The binder covered a surface of phosphate propanoyltransferase from a Bacillota bacterium that was made up largely of loops, together with a short stretch of strand and several helical residues. All structures and outcomes described here were computed, and none was measured in an experiment.

Target sequence: MKVKIGVSNRHVHLSESDFKKLFNSDKTLEVVKELTQPGEFASNLKVTLKTGKSVIENVRVLGPLRSYTQVEISKTDAYKLGLNPPVRESGDVLNSEDITIIGDNEVTIPSCCILASRHIHATNEDIKKYNLDPTKKYSVRVLGEKGGIFDNVSVKVSDKYYFEMHIDTDDANAHLLENGSEGFIINE

Starting minibinder, 92 residues: NNLSKKEKEKIAKKLRKIIRKAARIYQKPSKVIKGIIYKLYKELYKQAQKGNMDIASILTSAIDTLFDINDKALEIYFNIRDALMSIIKKLQ

A model of the two together, with the target as the first chain:
Amino acid sequence: MKVKIGVSNRHVHLSESDFKKLFNSDKTLEVVKELTQPGEFASNLKVTLKTGKSVIENVRVLGPLRSYTQVEISKTDAYKLGLNPPVRESGDVLNSEDITIIGDNEVTIPSCCILASRHIHATNEDIKKYNLDPTKKYSVRVLGEKGGIFDNVSVKVSDKYYFEMHIDTDDANAHLLENGSEGFIINE
Amino acid sequence: NNLSKKEKEKIAKKLRKIIRKAARIYQKPSKVIKGIIYKLYKELYKQAQKGNMDIASILTSAIDTLFDINDKALEIYFNIRDALMSIIKKLQ
């Protein structure tokens, strides 16, 4: 069964509180590009991620603002920054890594930095059509010269989602995948 | 202004302990909410396979609401932590 693959580069979601600390009052979070998941967008704003070891510049802030701040990086980014962030689902930031973020102002934000877990966004119709159990973890096969199988793929359900598997750049690069690549869900 | 350096350090240690305790307090409700979401996912799958899509829609709306509630609980914790950390910073 086919699923489209979306590749997520490093990015930041900001709470309203942290947004106000990071950016001067003349700044607003404006849409530059809508993302495949409805209601989500790439904003006009970028930040620098900083640790005692290194920096990563030009990290995009996504919108809309959230109730919490979440920094998503790849394991490759984590090595550069000297961090060991846990693999987490969105919103599961408690007891994750701290990081300093630089916008107009520099702010150290505790417990915000994670590696994103692999997941499929599905609607109720997708659950029915493809016989997907959102309490199970799935394997997804990718084809090609550096093909393979991703394990531990969760399913998240909302009627506002677009049917798509989300992976980070390390996963994508390992198998030569890009946005719009296809995966095949192994449902046995 | 009357506090010694040792007194300031003692207060800061107490506040950091309160922050850690608050984190544990918010983790328990989050686990309960996640347990309820899991049960709703089981029922959602069952009803969708039966073709009861009106019921499935109600279940996903409830799941969306539970995620929002969990996010707001986490926001309250972060606001408390930030306020206490601001006080700790002023003590140094």

In the starting model, binder helix 1 lay against target D92, L94, V157 and the loop from N131 to T135. Helix 2 ran from target N124, E125 and K128, past S158, to S67, Y68 and P110. Each trial was built on and compared with the baseline, the best design up to that point.

Trial 1 introduced Y45W, and predicted affinity decreased. In helix 1, the tyrosine had hydrogen-bonded to target N131 and rested along the loop through P134. Tryptophan kept that packing and reached target I127, but the hydrogen bond disappeared, as did the contacts of binder Q49 and Q27. The larger ring may have disturbed the nearby polar contacts.

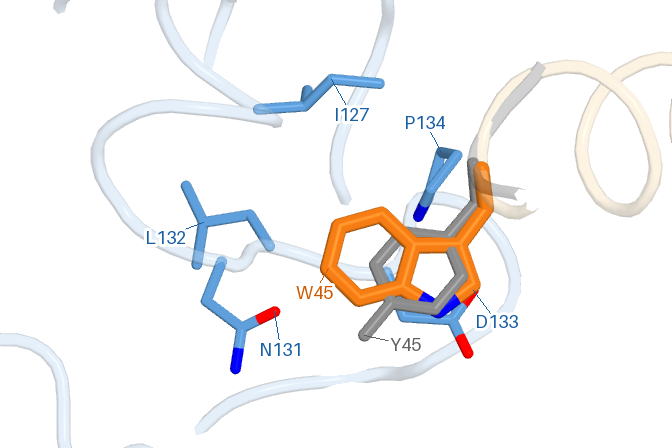
Y45W beside target I127 and N131 to P134, with the old side chain in gray, the new one in orange and target residues in blue. Throughout, dashed lines are the polar contacts of just the one model drawn; the text counts only contacts that most of the models share.

In trial 2, R81H was computed to be favorable and entered the baseline. The arginine in helix 2 had touched target P110 and hydrogen-bonded to its backbone. Histidine kept only the packing, while binder F78 also came into contact with P110. A compact ring may have suited the proline surface better than a long, charged side chain.

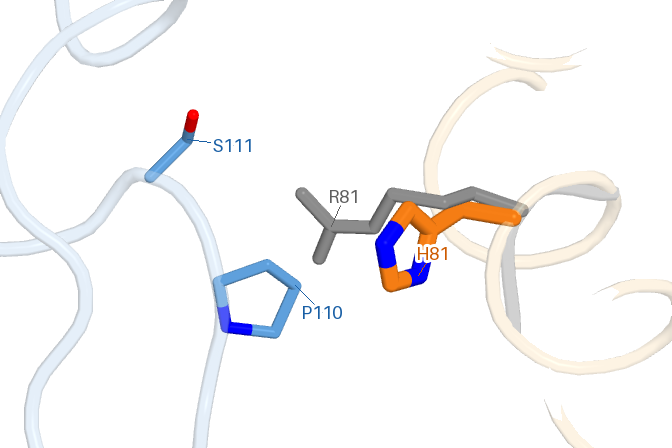
R81H near target P110 and S111.

Trial 3 combined K42F/A56E, and predicted affinity decreased sharply. In helix 1, phenylalanine only grazed target T135, against which the lysine had rested. In helix 2, glutamate formed a salt bridge with target K128 but gave up the alanine's packing and backbone hydrogen bond with target N124. Binder M53 also lost N124, and binder Q49 lost its contacts. Crowding at position 56 was a plausible cause, although neither substitution was tested alone.

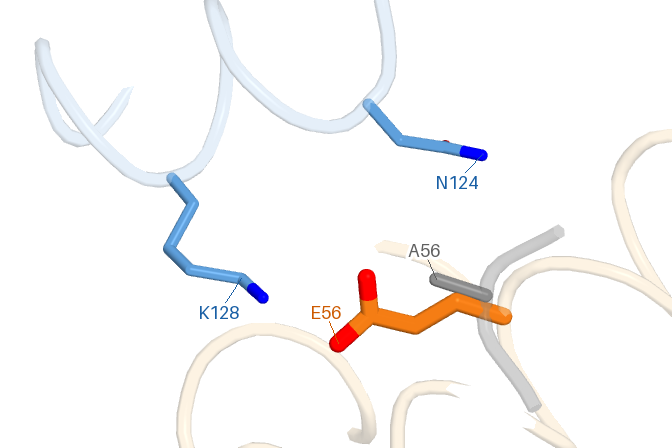
A56E with target N124 and K128.

Trial 4 repeated Y45W, now alongside H81, and predicted affinity was essentially unchanged. This time tryptophan kept the hydrogen bond to target N131, and binder Q49 added another, although the ring's packing narrowed to target D133 and P134. The retained polar contacts might account for the difference from trial 1. The baseline kept Y45.

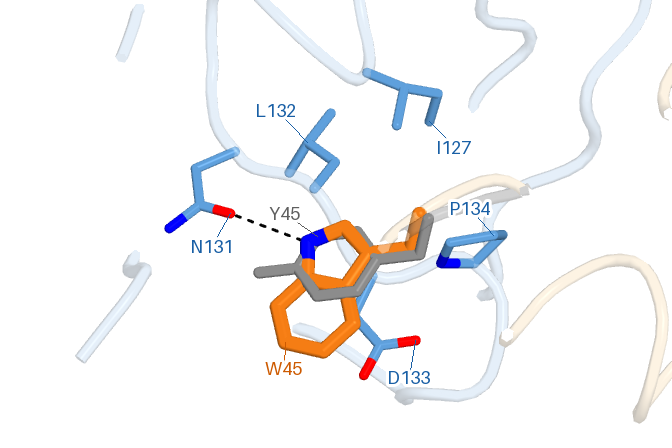
Y45W with target I127, N131, L132, D133 and P134.

Y41W, in trial 5, was computed to be neutral and was not retained. The helix 1 tyrosine had touched both target P134 and V157, whereas tryptophan touched only P134. The larger ring thus found no additional partner.

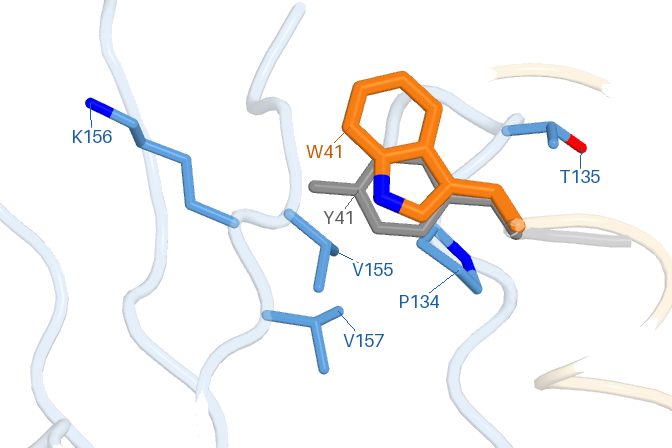
Y41W among target P134, T135 and V155 to V157.

With Y38W in trial 6, predicted affinity stayed about level, leaving the baseline as it was. Either aromatic side chain lay against target T135 from helix 1, suggesting that tyrosine already covered what this small residue offered.

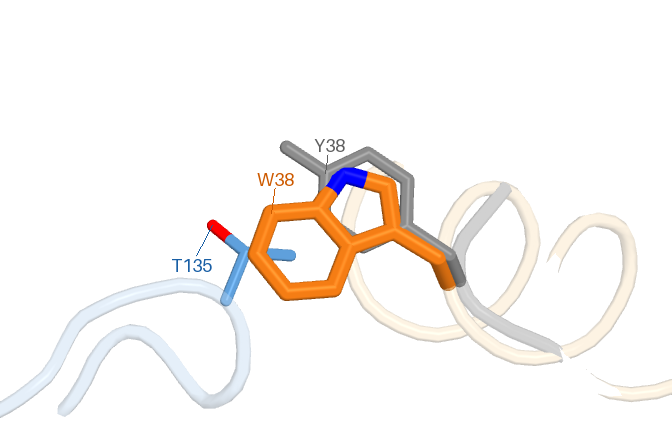
Y38W next to target T135.

Trial 7 paired P29L/S61K, and predicted affinity increased, so both were carried forward. Neither position 29 in helix 1 nor position 61 in helix 2 touched the target consistently, before or after, and binder F78 lost its contacts with target Y68 and P110. The contacts therefore did not explain the gain. Leucine and lysine generally favor helices more than proline and serine do, so the binder's own fold may have benefited, but their contributions could not be separated.

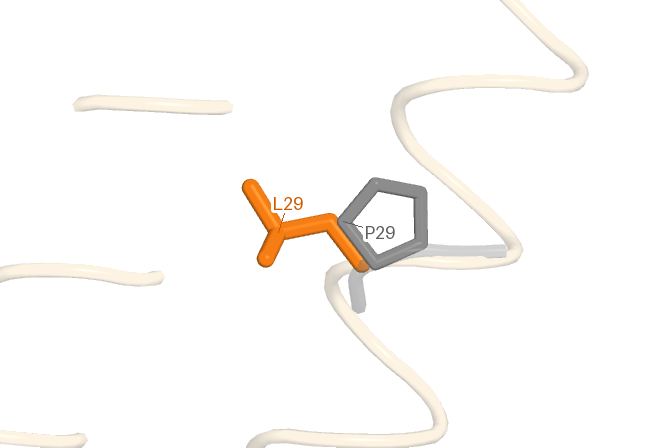
P29L, with no target residue near enough to be shown.

In trial 8, E75S/D82Y made little difference to predicted affinity and was set aside. Both sites were in helix 2. Serine preserved the glutamate's contact with target S67 and added a hydrogen bond to its backbone. Binder D82 had formed a salt bridge with target K21 while sitting near the like charge of target D18; tyrosine instead hydrogen-bonded to D18 and leaned on target P110. These gains and the lost salt bridge may have offset each other.

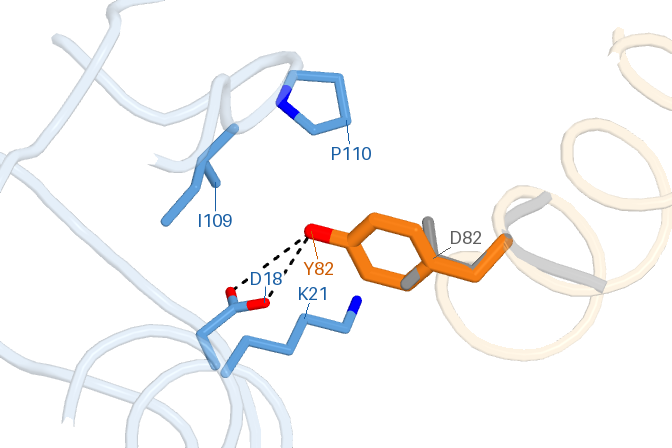
D82Y among target D18, K21, I109 and P110.

Trial 9 tested I63V/D64E, which was computed to be neutral and was not adopted. In helix 2, position 63 made no lasting target contact with either residue. Glutamate kept the aspartate's hydrogen bond to target S158, packed against that serine and bonded to the backbone of target D159. Meanwhile, binder L44 shifted from target V157 to I127. The extra polar contact brought no evident net benefit.

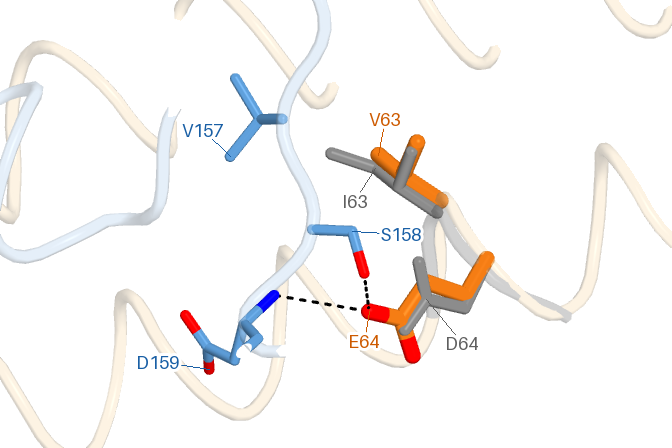
I63V/D64E alongside target V157, S158 and D159.

K72N, in trial 10, left predicted affinity about the same, and K72 stayed. Both side chains merely brushed target S67 from helix 2, consistent with a peripheral position whose charge mattered little.

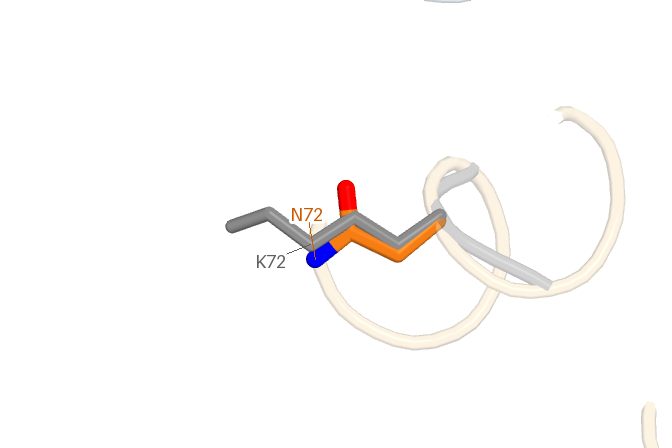
K72N, with no target residue within drawing range.

Trial 11 introduced I63S, with no appreciable change in predicted affinity. Serine made glancing contact with target V157, where isoleucine had made no persistent contact. Position 63 appeared to contribute little to the interface, and isoleucine remained in the baseline.

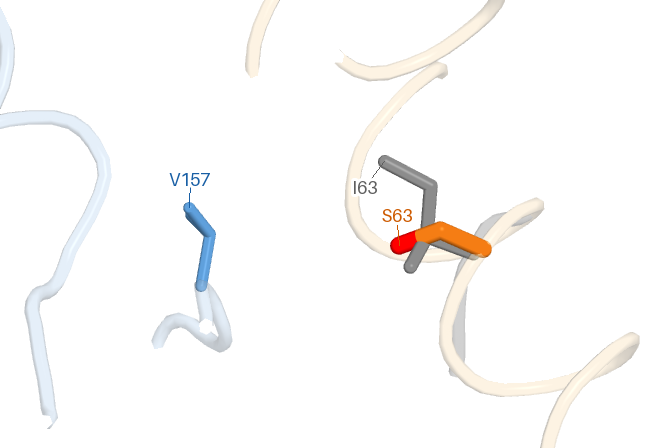
I63S near target V157.

In trial 12, M53Y/D71V was computed to be strongly unfavorable. Both sites lay in helix 2. Tyrosine covered target N124, E125 and K128 as methionine had, and valine still touched target Y68 but lost the backbone hydrogen bond that D71 had made to target S67. Elsewhere, binder Y45 and A48 gained contact with target I127, while binder Y41 and D64 lost hydrogen bonds to the target strand and binder Q49 parted from target N131. These scattered changes suggested a shift in how the binder sat, which could not be assigned to either substitution alone.

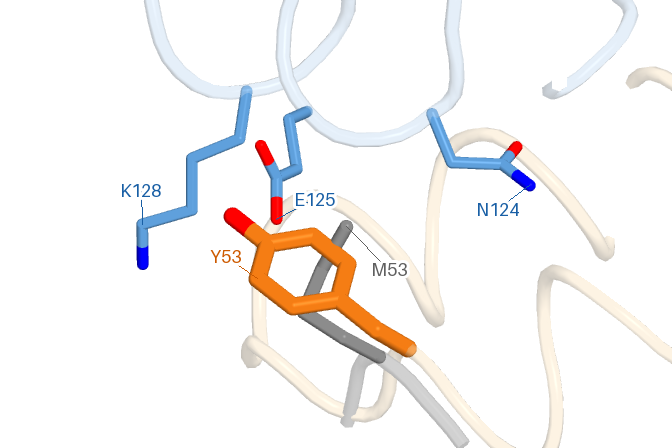
M53Y against target N124, E125 and K128.

With L44E in trial 13, predicted affinity decreased. The helix 1 leucine had rested on target V157, whereas glutamate contacted target N124, and binder Y41 lost its hydrogen bond to the V157 backbone. Because L44 had left V157 in trial 9 without a net penalty, the likelier cost was placing a charge in a nonpolar part of the interface.

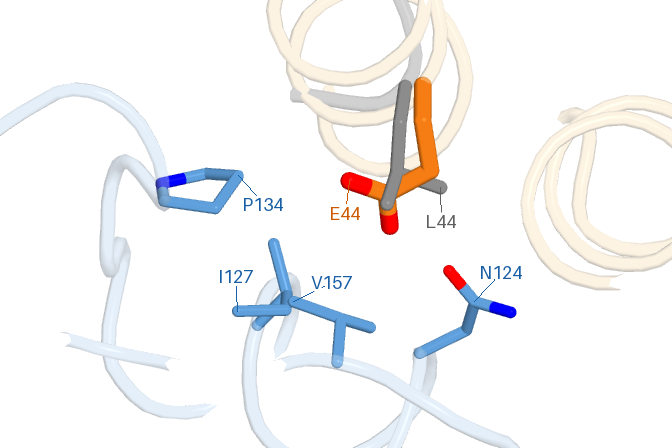
L44E among target N124, I127, P134 and V157.

Trial 14 tested Y41K, and predicted affinity held roughly steady, so Y41 was kept. Lysine lost the hydrogen bond to the backbone of target V157 but maintained packing with target P134 and V157 and added T135. Its aliphatic stem apparently stood in for the ring, and that hydrogen bond seemed dispensable.

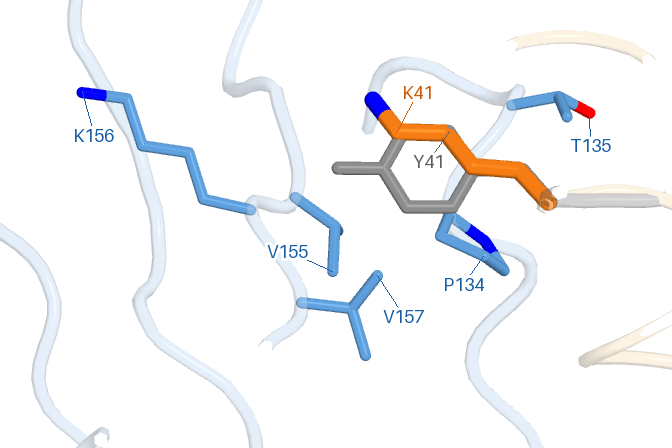
Y41K beside target P134, T135 and V155 to V157.

Q27E, in trial 15, was computed to be neither favorable nor unfavorable and was not carried forward. The glutamate in helix 1 lay against target L94, as glutamine had, and gained a hydrogen bond to target N95. Competition from water may have limited the value of that bond.

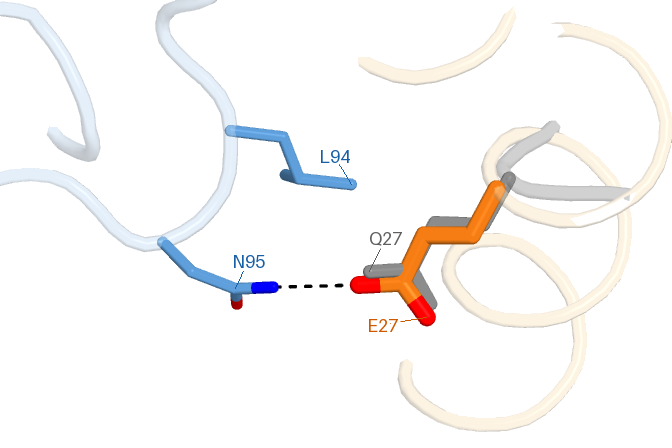
Q27E with target L94 and N95.

In trial 16, F78W left predicted affinity close to that of the baseline, which retained F78. The helix 2 phenylalanine had contacted target V93 and S111. Tryptophan kept S111 and exchanged V93 for target L94 and P110, while binder H81 lost P110. The larger ring seemed to redistribute packing without improving it.

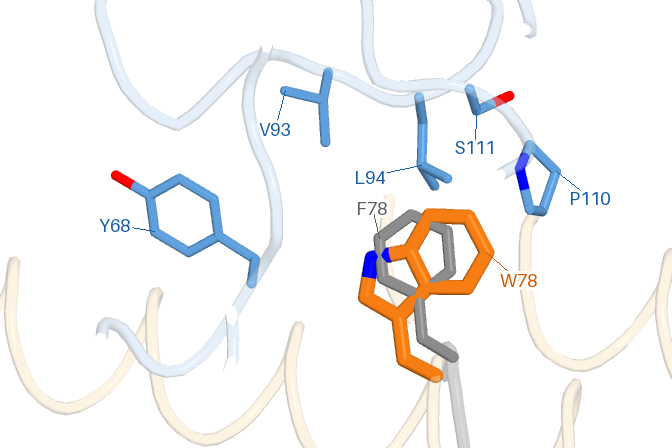
F78W among target Y68, V93, L94, P110 and S111.

The best design overall carried P29L/S61K/R81H. It was computed to be far more favorable than the starting design, and its interface was modelled with confidence.

Final sequence: NNLSKKEKEKIAKKLRKIIRKAARIYQKLSKVIKGIIYKLYKELYKQAQKGNMDIASILTKAIDTLFDINDKALEIYFNIHDALMSIIKKLQ

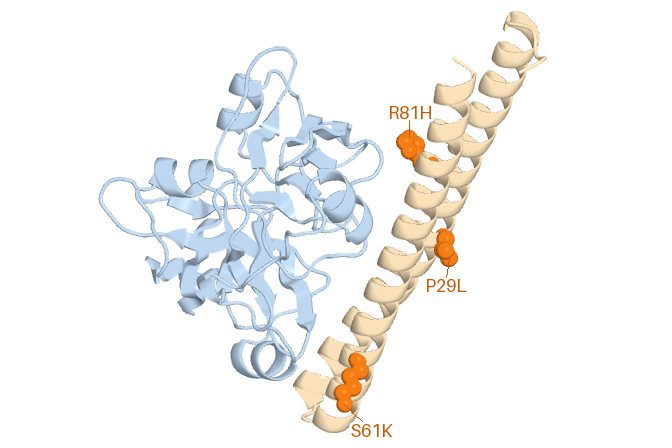
The final complex, with the target in pale blue, the binder in pale orange and the side chains of P29L/S61K/R81H as orange spheres.

Taken together, the predictions favored two helices presenting nonpolar surfaces edged with hydrogen bonds. On binder helix 1, they favored leucine at 44 against target V157 and an aromatic residue at 45 able to hydrogen-bond to target N131, supported by binder Q49. Position 41 accepted either a ring or a lysine against target P134. On helix 2, the preferred arrangement kept M53 and the small A56 against target N124, D64 bonded to target S158, and D71 beside target S67 and Y68, with a compact histidine at 81 on target P110. Away from the interface, the helix-friendly L29 and K61 were favored as a pair.

The predictions argued against a negative charge at binder position 44 and, more strongly, against the combinations K42F/A56E and M53Y/D71V, each of which put a larger side chain against the target helix bearing N124 and K128. Tryptophan at binder position 38, 41, 45 or 78 offered no predicted gain, and neither did the variants that added hydrogen bonds at 27, 64, 75 or 82.